# Fitting a minibinder to a mixed polar and greasy site on an esterase

This site on an esterase poses a problem of mixed chemistry. Leucines and aromatic rings, which favor burial, lie beside polar and charged groups that give up water only at a cost. A binder, here a helical one of 64 residues, has to accommodate both.

The target sequence: MTVHLVYLHGFLSSPFSLKAQDTAVWMAEQRLADYFHCPQLPMDPLAACAALEGAIERLHGEPFCLIGSSLGGYFATWAAEEYGSRAILINPAVRPYALLKHHLGPQRNYQTGEYHVIDASFAPALKSLEREVSDPRRYWLLAQTGDEVLDYREAVDKYAGCRQTVIDGGDHGFRNYPEWLPAIWDFAQGQA

The starting binder: NEEEFVKKYDRVMEETKRYLREEEGTNEVTLSGFAEFLFNVKGWDPDKIEVYFILFLALYDPNQ

The predicted pose of the binder on its target:
Amino acid sequence: MTVHLVYLHGFLSSPFSLKAQDTAVWMAEQRLADYFHCPQLPMDPLAACAALEGAIERLHGEPFCLIGSSLGGYFATWAAEEYGSRAILINPAVRPYALLKHHLGPQRNYQTGEYHVIDASFAPALKSLEREVSDPRRYWLLAQTGDEVLDYREAVDKYAGCRQTVIDGGDHGFRNYPEWLPAIWDFAQGQA
Amino acid sequence: NEEEFVKKYDRVMEETKRYLREEEGTNEVTLSGFAEFLFNVKGWDPDKIEVYFILFLALYDPNQ
């Protein structure tokens, strides 16, 4: 049974992210476009989970693996624990609720036009979605130590015991991401 | 290095503040306003913008 890929984009992002597009293109080149999904995640954390649940429900019980970048990695771990699925984490956020220093107020997603007021409930809602790794065999961490904004060591620690590829150098965008797509696909299928 | 990226962030933030003051008549910089400036005016791709808005979350002080 072919395993679907569900790509989870980051905050103030969309399915138009470069990594999401690179993945979609690679899947199409493999004649597997029907097995790639990139749901648009709302800014609100609980609405993002609901959108993700809807995308999973539309698979009608077929197997899937999550790919999550940055904040999308945080949601990928949430879904992996809720559904018992595999997840591949690309420079993931580990404690994103701790990054917020100030109330943000009204925000507009520049890529989608979505409007949302980020208030005092945002960080607690995001924290409520935190999940610990219950089965290290589900996860593959891909991190680059050159990540300018997220401390890769937090991810190494959270996913201790999981498969990890920690590359010296690189950046937050995960330099050379498309080169990893064959290995990502193999992991998703249970072959790696 | 981290210090070089913070300096780049500071320059971009000053550019954003100047743009918003001159073109929109406001001294208020929101995260989305910062991101929209980078995307629509500077023409940056979303992955580059993501680095800078994460820096915004960590560094922005509205009293500066």
């Amino acid at each position: 049974m072919t395993v679907h890929l569900v790509y989870l984009h980051g905050f103030l992002s969309s399915p138009f992210s470069l990594k999401a597009q690179d993945t979609a293109v690679w899947m199409a080149e493999q004649r597997l476009a029907d097995y790639f999904h990139c749901p648009q995640l709302p800014m609100d954390p609980l609405a993002a989970c609901a959108a993700l649940e809807g995308a999973i429900e539309r698979l009608h019980g077929e197997p899937f693996c999550l790919i999550g970048s940055s904040l999308g990695g945080y949601f990928a771990t949430w879904a992996a624990e809720e559904y018992g699925s595999r997840a591949i984490l690309i420079n993931p956020a580990v404690r994103p609720y701790a990054l917020l220093k100030h109330h943000l107020g009204p925000q507009r997603n520049y890529q989608t036009g979505e409007y949302h007021v980020i208030d005092a409930s945002f960080a607690p809602a995001l924290k409520s979605l935190e999940r610990e790794v219950s089965d290290p065999r589900r996860y593959w961490l891909l991190a680059q130590t050159g990540d300018e904004v997220l401390d890769y060591r937090e991810a190494v620690d959270k996913y201790a015991g999981c498969r990890q590829t920690v590359i010296d150098g690189g950046d937050h965008g995960f330099r050379n991401y498309p080169e990893w797509l064959p290995a990502i696909w193999d992991f998703a299928q249970g072959q790696a | 290095n981290e210090e070089e990226f913070v300096k780049k962030y500071d320059r971009v933030m000053e550019e954003t503040k100047r743009y918003l003051r001159e073109e929109e008549g406001t001294n208020e910089v929101t995260l989305s306003g910062f991101a929209e400036f980078l995307f629509n005016v500077k023409g940056w791709d979303p992955d580059k913008i993501e680095v800078y808005f994460i820096l915004f979350l960590a560094l922005y002080d509205p009293n500066q």

Every structure and outcome here comes from computation rather than experiment. Each round makes a replacement in the running best, which at first is the starting binder.

## The start of helix 3 and neighboring helix 2

Round 1 tries P46→R at the start of the binder's helix 3, where proline rests against target Q111. The replacement is predicted to be severely damaging. No reliable bound arrangement emerges, so the arginine's contacts are unknown.

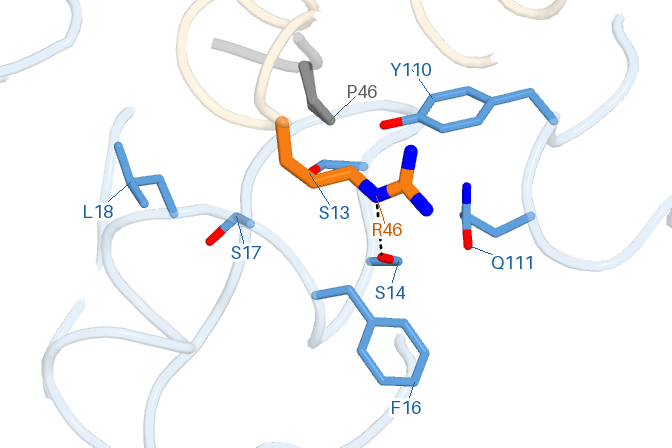
P46→R near target L18, Y110 and Q111, with the old side chain in gray, the new one in orange and target residues in blue. These views use one predicted model apiece and draw its polar contacts as dashes; a bond that most other predictions lack is treated as absent in the text.

Round 2 replaces the same proline, beside target Q111, with a branched hydrocarbon: P46→I. This is predicted to be damaging, and the binder's placement is again uncertain. Since charged and greasy substitutes both fall short, proline's compact shape or its suitability for starting a helix may be what matters.

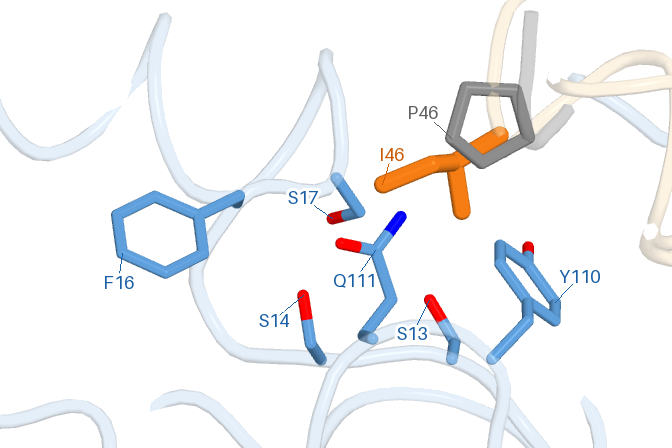
P46→I near target F16, Y110 and Q111.

In round 3, E50→P changes a glutamate that hydrogen-bonds to target S70 and H172. The predicted effect is severely damaging, with no dependable model of the complex. Proline cannot make those bonds, and this far into a helix it probably distorts the backbone too.

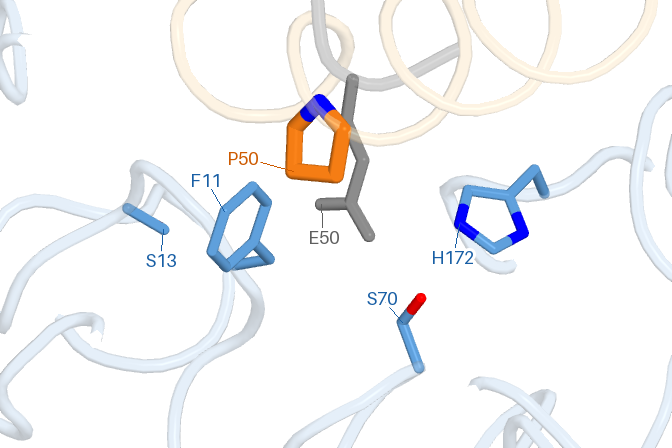
E50→P laid onto the earlier design's pose, with target S70 and H172.

Binder D47 lies against target L18 and forms a salt bridge with target K19. Round 4 tests D47→F, which is predicted to be highly damaging. The variant cannot be placed with confidence, but a bulky ring plausibly fits poorly where a small acid sat near a lysine.

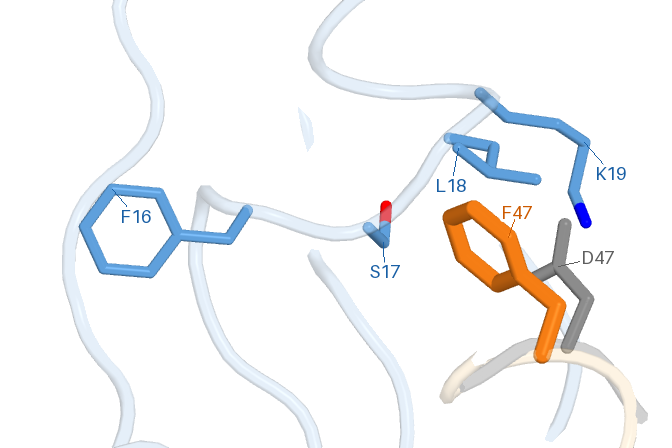
D47→F laid onto the earlier design's pose, with target L18 and K19.

Round 5 moves to helix 2 with F39→L, where the binder's phenylalanine leans on target Y110. The replacement is predicted to be damaging, and the starting binder remains the running best. How the variant docks is unclear, though leucine may cover the tyrosine less well than a broad aromatic ring does.

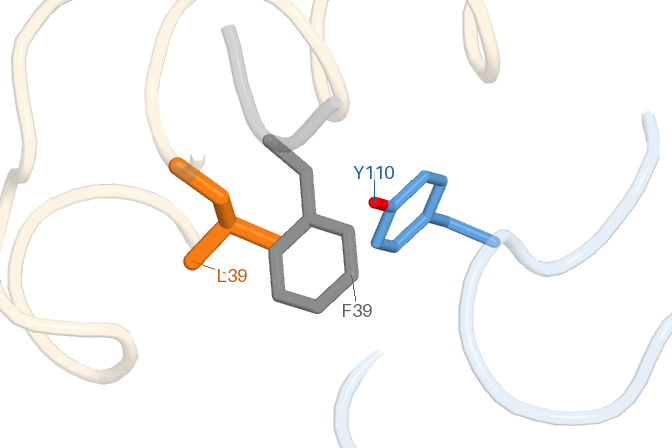
F39→L beside target Y110.

## Farther along helix 3, and across to helix 1

Round 6 makes A58→Q late in helix 3, where alanine only grazes target L99 and K101. This is predicted to be advantageous, and the variant becomes the running best. Glutamine settles against target L99 and hydrogen-bonds to the backbone of target V149, suggesting that its length spans a gap that alanine leaves open.

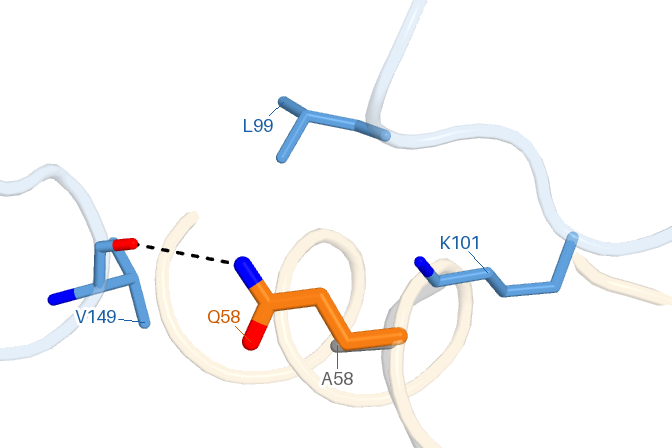
A58→Q with target L99, K101 and V149.

In round 7, F53→L alters a binder ring that contacts target F11 and L12. Predicted to be tolerated, with no real change, it is not carried forward. Leucine keeps the contact with target L12 while binder L31 picks up target F11, which may compensate for the missing ring.

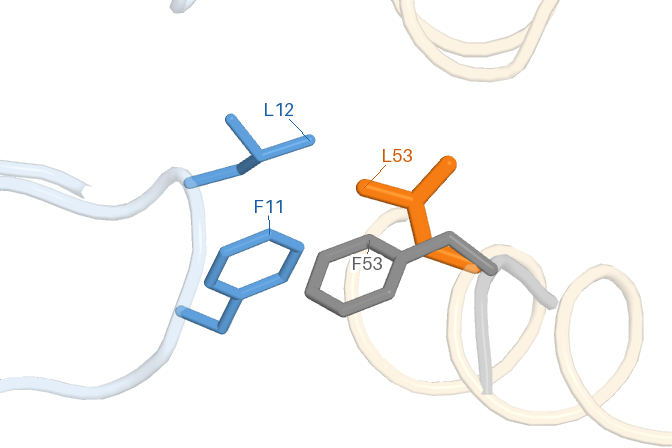
F53→L with target F11 and L12.

On helix 1, binder F5 presses against target E148. Round 8 tries F5→T, which is predicted to be advantageous and joins Q58 in the running best. Threonine hardly reaches target E148, and elsewhere binder E36 leaves target Y110 and binder D47 loses its salt bridge to target K19. These losses do not explain the gain, although removing a large greasy ring from beside a charge may help.

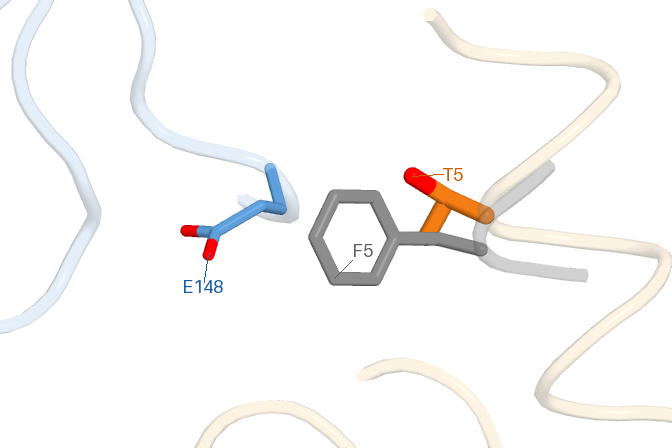
F5→T beside target E148.

## The middle of the interface and its flanks

Round 9 brings I54→L to helix 3, where isoleucine nestles against target V149 and H172. The prediction is that this is damaging. Leucine touches the same residues, so the contacts offer no clear explanation. The two side chains differ only in branching, which hints at a preference for isoleucine's shape.

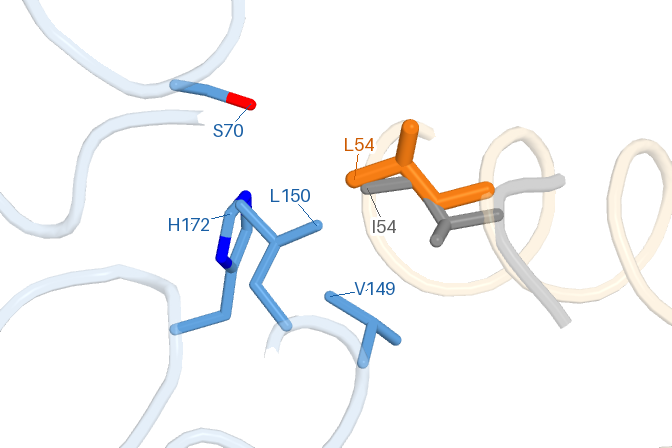
I54→L with target S70, V149, L150 and H172.

Round 10 tests S32→E on helix 2. The serine sits against target Q107 and R108, hydrogen-bonding to the former through both side chain and backbone, and to the backbone of the latter. The replacement is predicted to be severely damaging. Glutamate loses these partners and merely brushes target M43 and V117, while binder E50 parts from target H172. The longer, charged side chain seems to shift the whole binder.

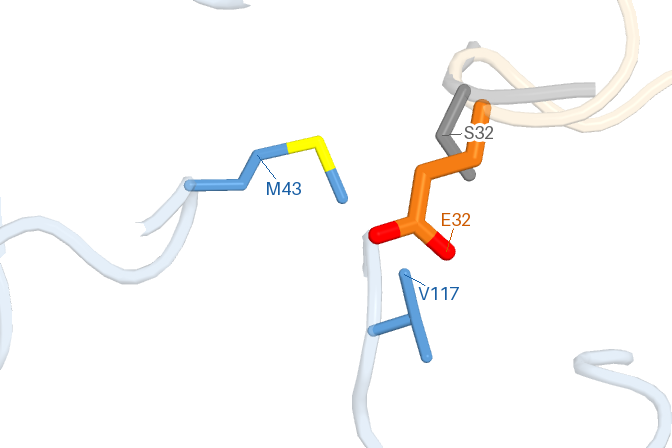
S32→E with target M43 and V117, the old binder laid onto the new pose.

In round 11, Q58→E puts a charge on the binder side chain that touches target L99 and bonds to the backbone of target V149. This is predicted to be tolerated, an essentially neutral change, and Q58 stays. Glutamate keeps the leucine contact without the hydrogen bond, so reaching target L99 may be the more important part of this position's job.

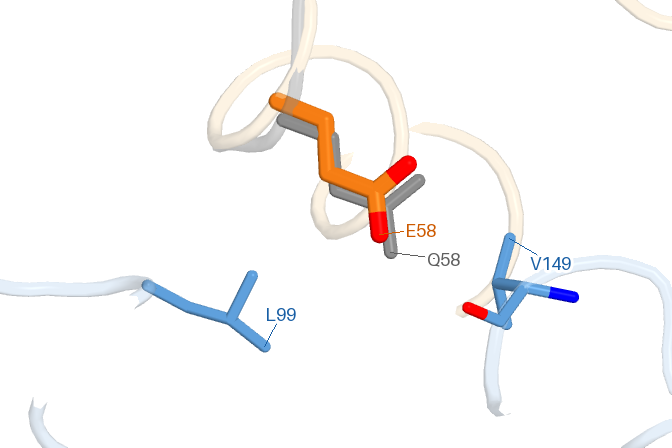
Q58→E with target L99 and V149.

Binder V51 lies against target E148 and V149, and round 12 lengthens it with V51→M. The result is predicted to be damaging. Methionine has the same neighbors, leaving the cause uncertain, but a flexible chain may cost more to hold still than compact valine.

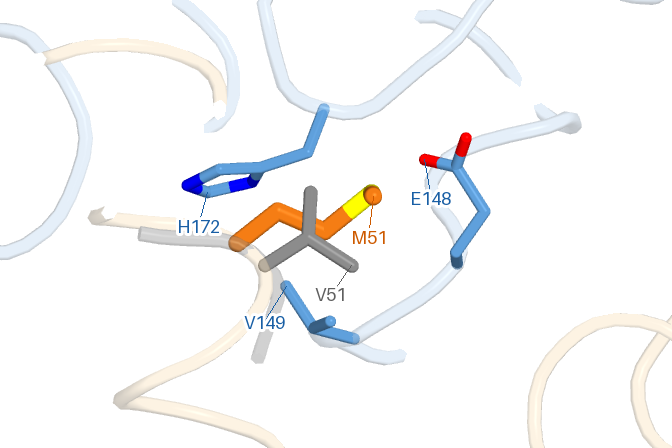
V51→M with target E148, V149 and H172.

Round 13 returns to the binder glutamate bonded to target S70 and H172, this time with E50→Y. It is predicted to be highly damaging, and no trustworthy placement results. Tyrosine and proline both remove the carboxylate, which suggests that this group suits the target's serine and histidine particularly well.

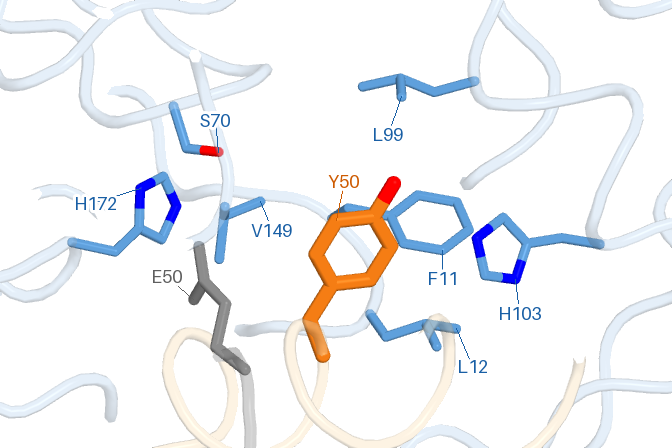
E50→Y with target F11, L12, S70 and H172.

Round 14 makes E2→R near the start of helix 1, where glutamate has no lasting contact with the target. The charge reversal is predicted to be advantageous, and R2 enters the running best alongside T5 and Q58. Arginine lies against target E148 and hydrogen-bonds to its backbone. Binder T5 now contacts that residue too, while binder V51 loses target V149. A long, positive side chain is probably a better neighbor for this acid than another negative charge.

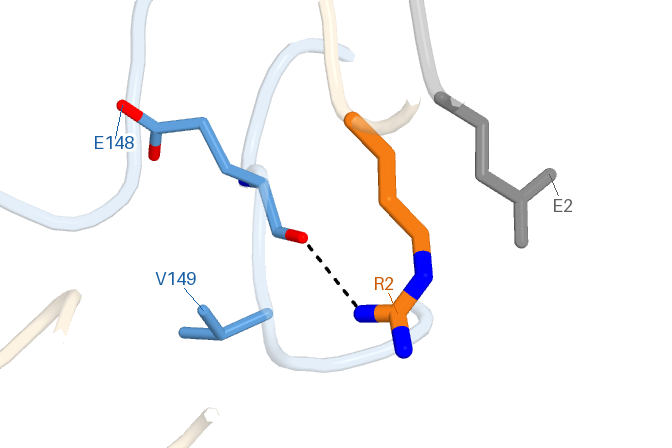
E2→R with target E148 and V149.

## The contact faces of helices 3 and 2

In round 15, L57→F enlarges a helix 3 leucine that touches target L100 in the running best. This is predicted to be damaging. The ring reaches target F11, L100, L104 and I118, and the backbone of binder Y60 gains a hydrogen bond to target H102. The added contacts do not account for the decline, though crowding is one possibility.

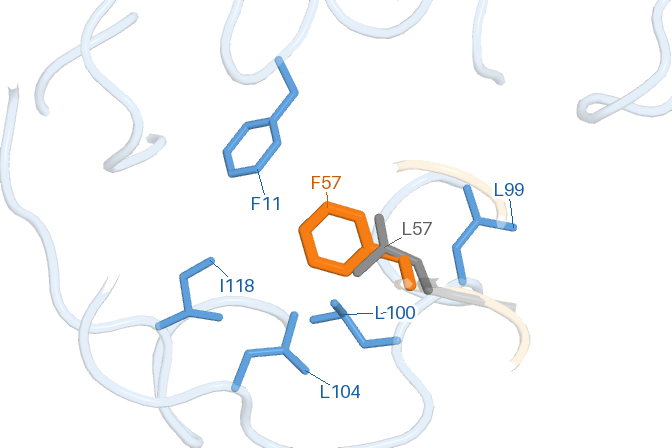
L57→F with target F11, L100, L104 and I118.

Round 16 tries I54→E at the binder isoleucine beside target V149 and H172. Its predicted effect is severely damaging. The new glutamate hydrogen-bonds to target S70 and H172, while binder E50 loses those very bonds and binder S32 loses its bond to the backbone of target R108. The neighboring acids probably compete for one polar site and repel each other.

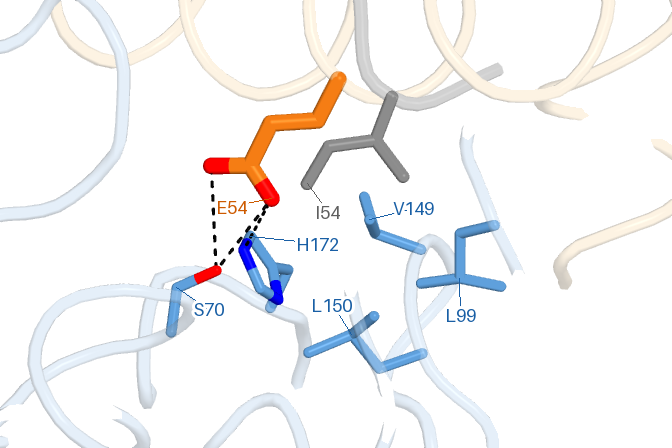
I54→E with target S70, V149 and H172.

Round 17 applies S32→Y to the helix 2 serine that hydrogen-bonds with target Q107 and R108. The replacement is predicted to be highly damaging. Tyrosine keeps its backbone bond to target Q107 and still touches target R108, but the serine's side-chain bonds are gone. Together with the glutamate result, this suggests that the spot needs a small side chain with its hydroxyl close to the backbone.

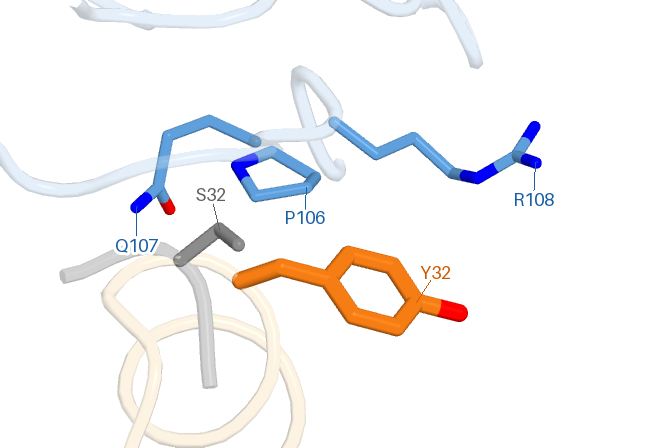
S32→Y with target P106, Q107 and R108.

## The interface as a whole

The best design of the series carries E2→R + F5→T + A58→Q, a combination predicted to be strongly advantageous over the start, with a confidently modelled interface.

Its sequence: NREETVKKYDRVMEETKRYLREEEGTNEVTLSGFAEFLFNVKGWDPDKIEVYFILFLQLYDPNQ

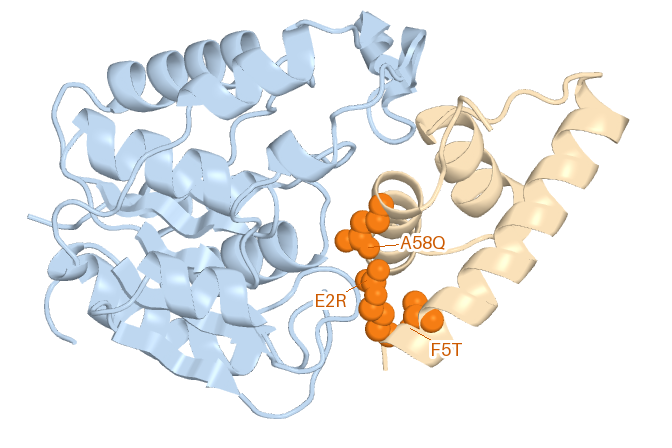
The whole final complex, with the target in pale blue, the binder in pale orange and the side chains that differ from the start as orange spheres.

The predictions favor a binder anchored by E50, an acid facing target S70 and H172, and by S32, a small hydroxyl beside target Q107 and R108. Around these anchors, they favor the binder's proline at 46, aspartate at 47, aromatic ring at 39 against target Y110, and the aliphatic shapes of V51, I54 and L57. Binder position 53 accepts either phenylalanine or leucine.

At the edges, the preferred binder has arginine at 2 and a small polar residue at 5, both near target E148, and a side chain at 58 long enough to reach target L99. The predictions argue against larger side chains at binder positions 32, 51 and 57, against losing the acid at 50, and against placing a rival acid at 54.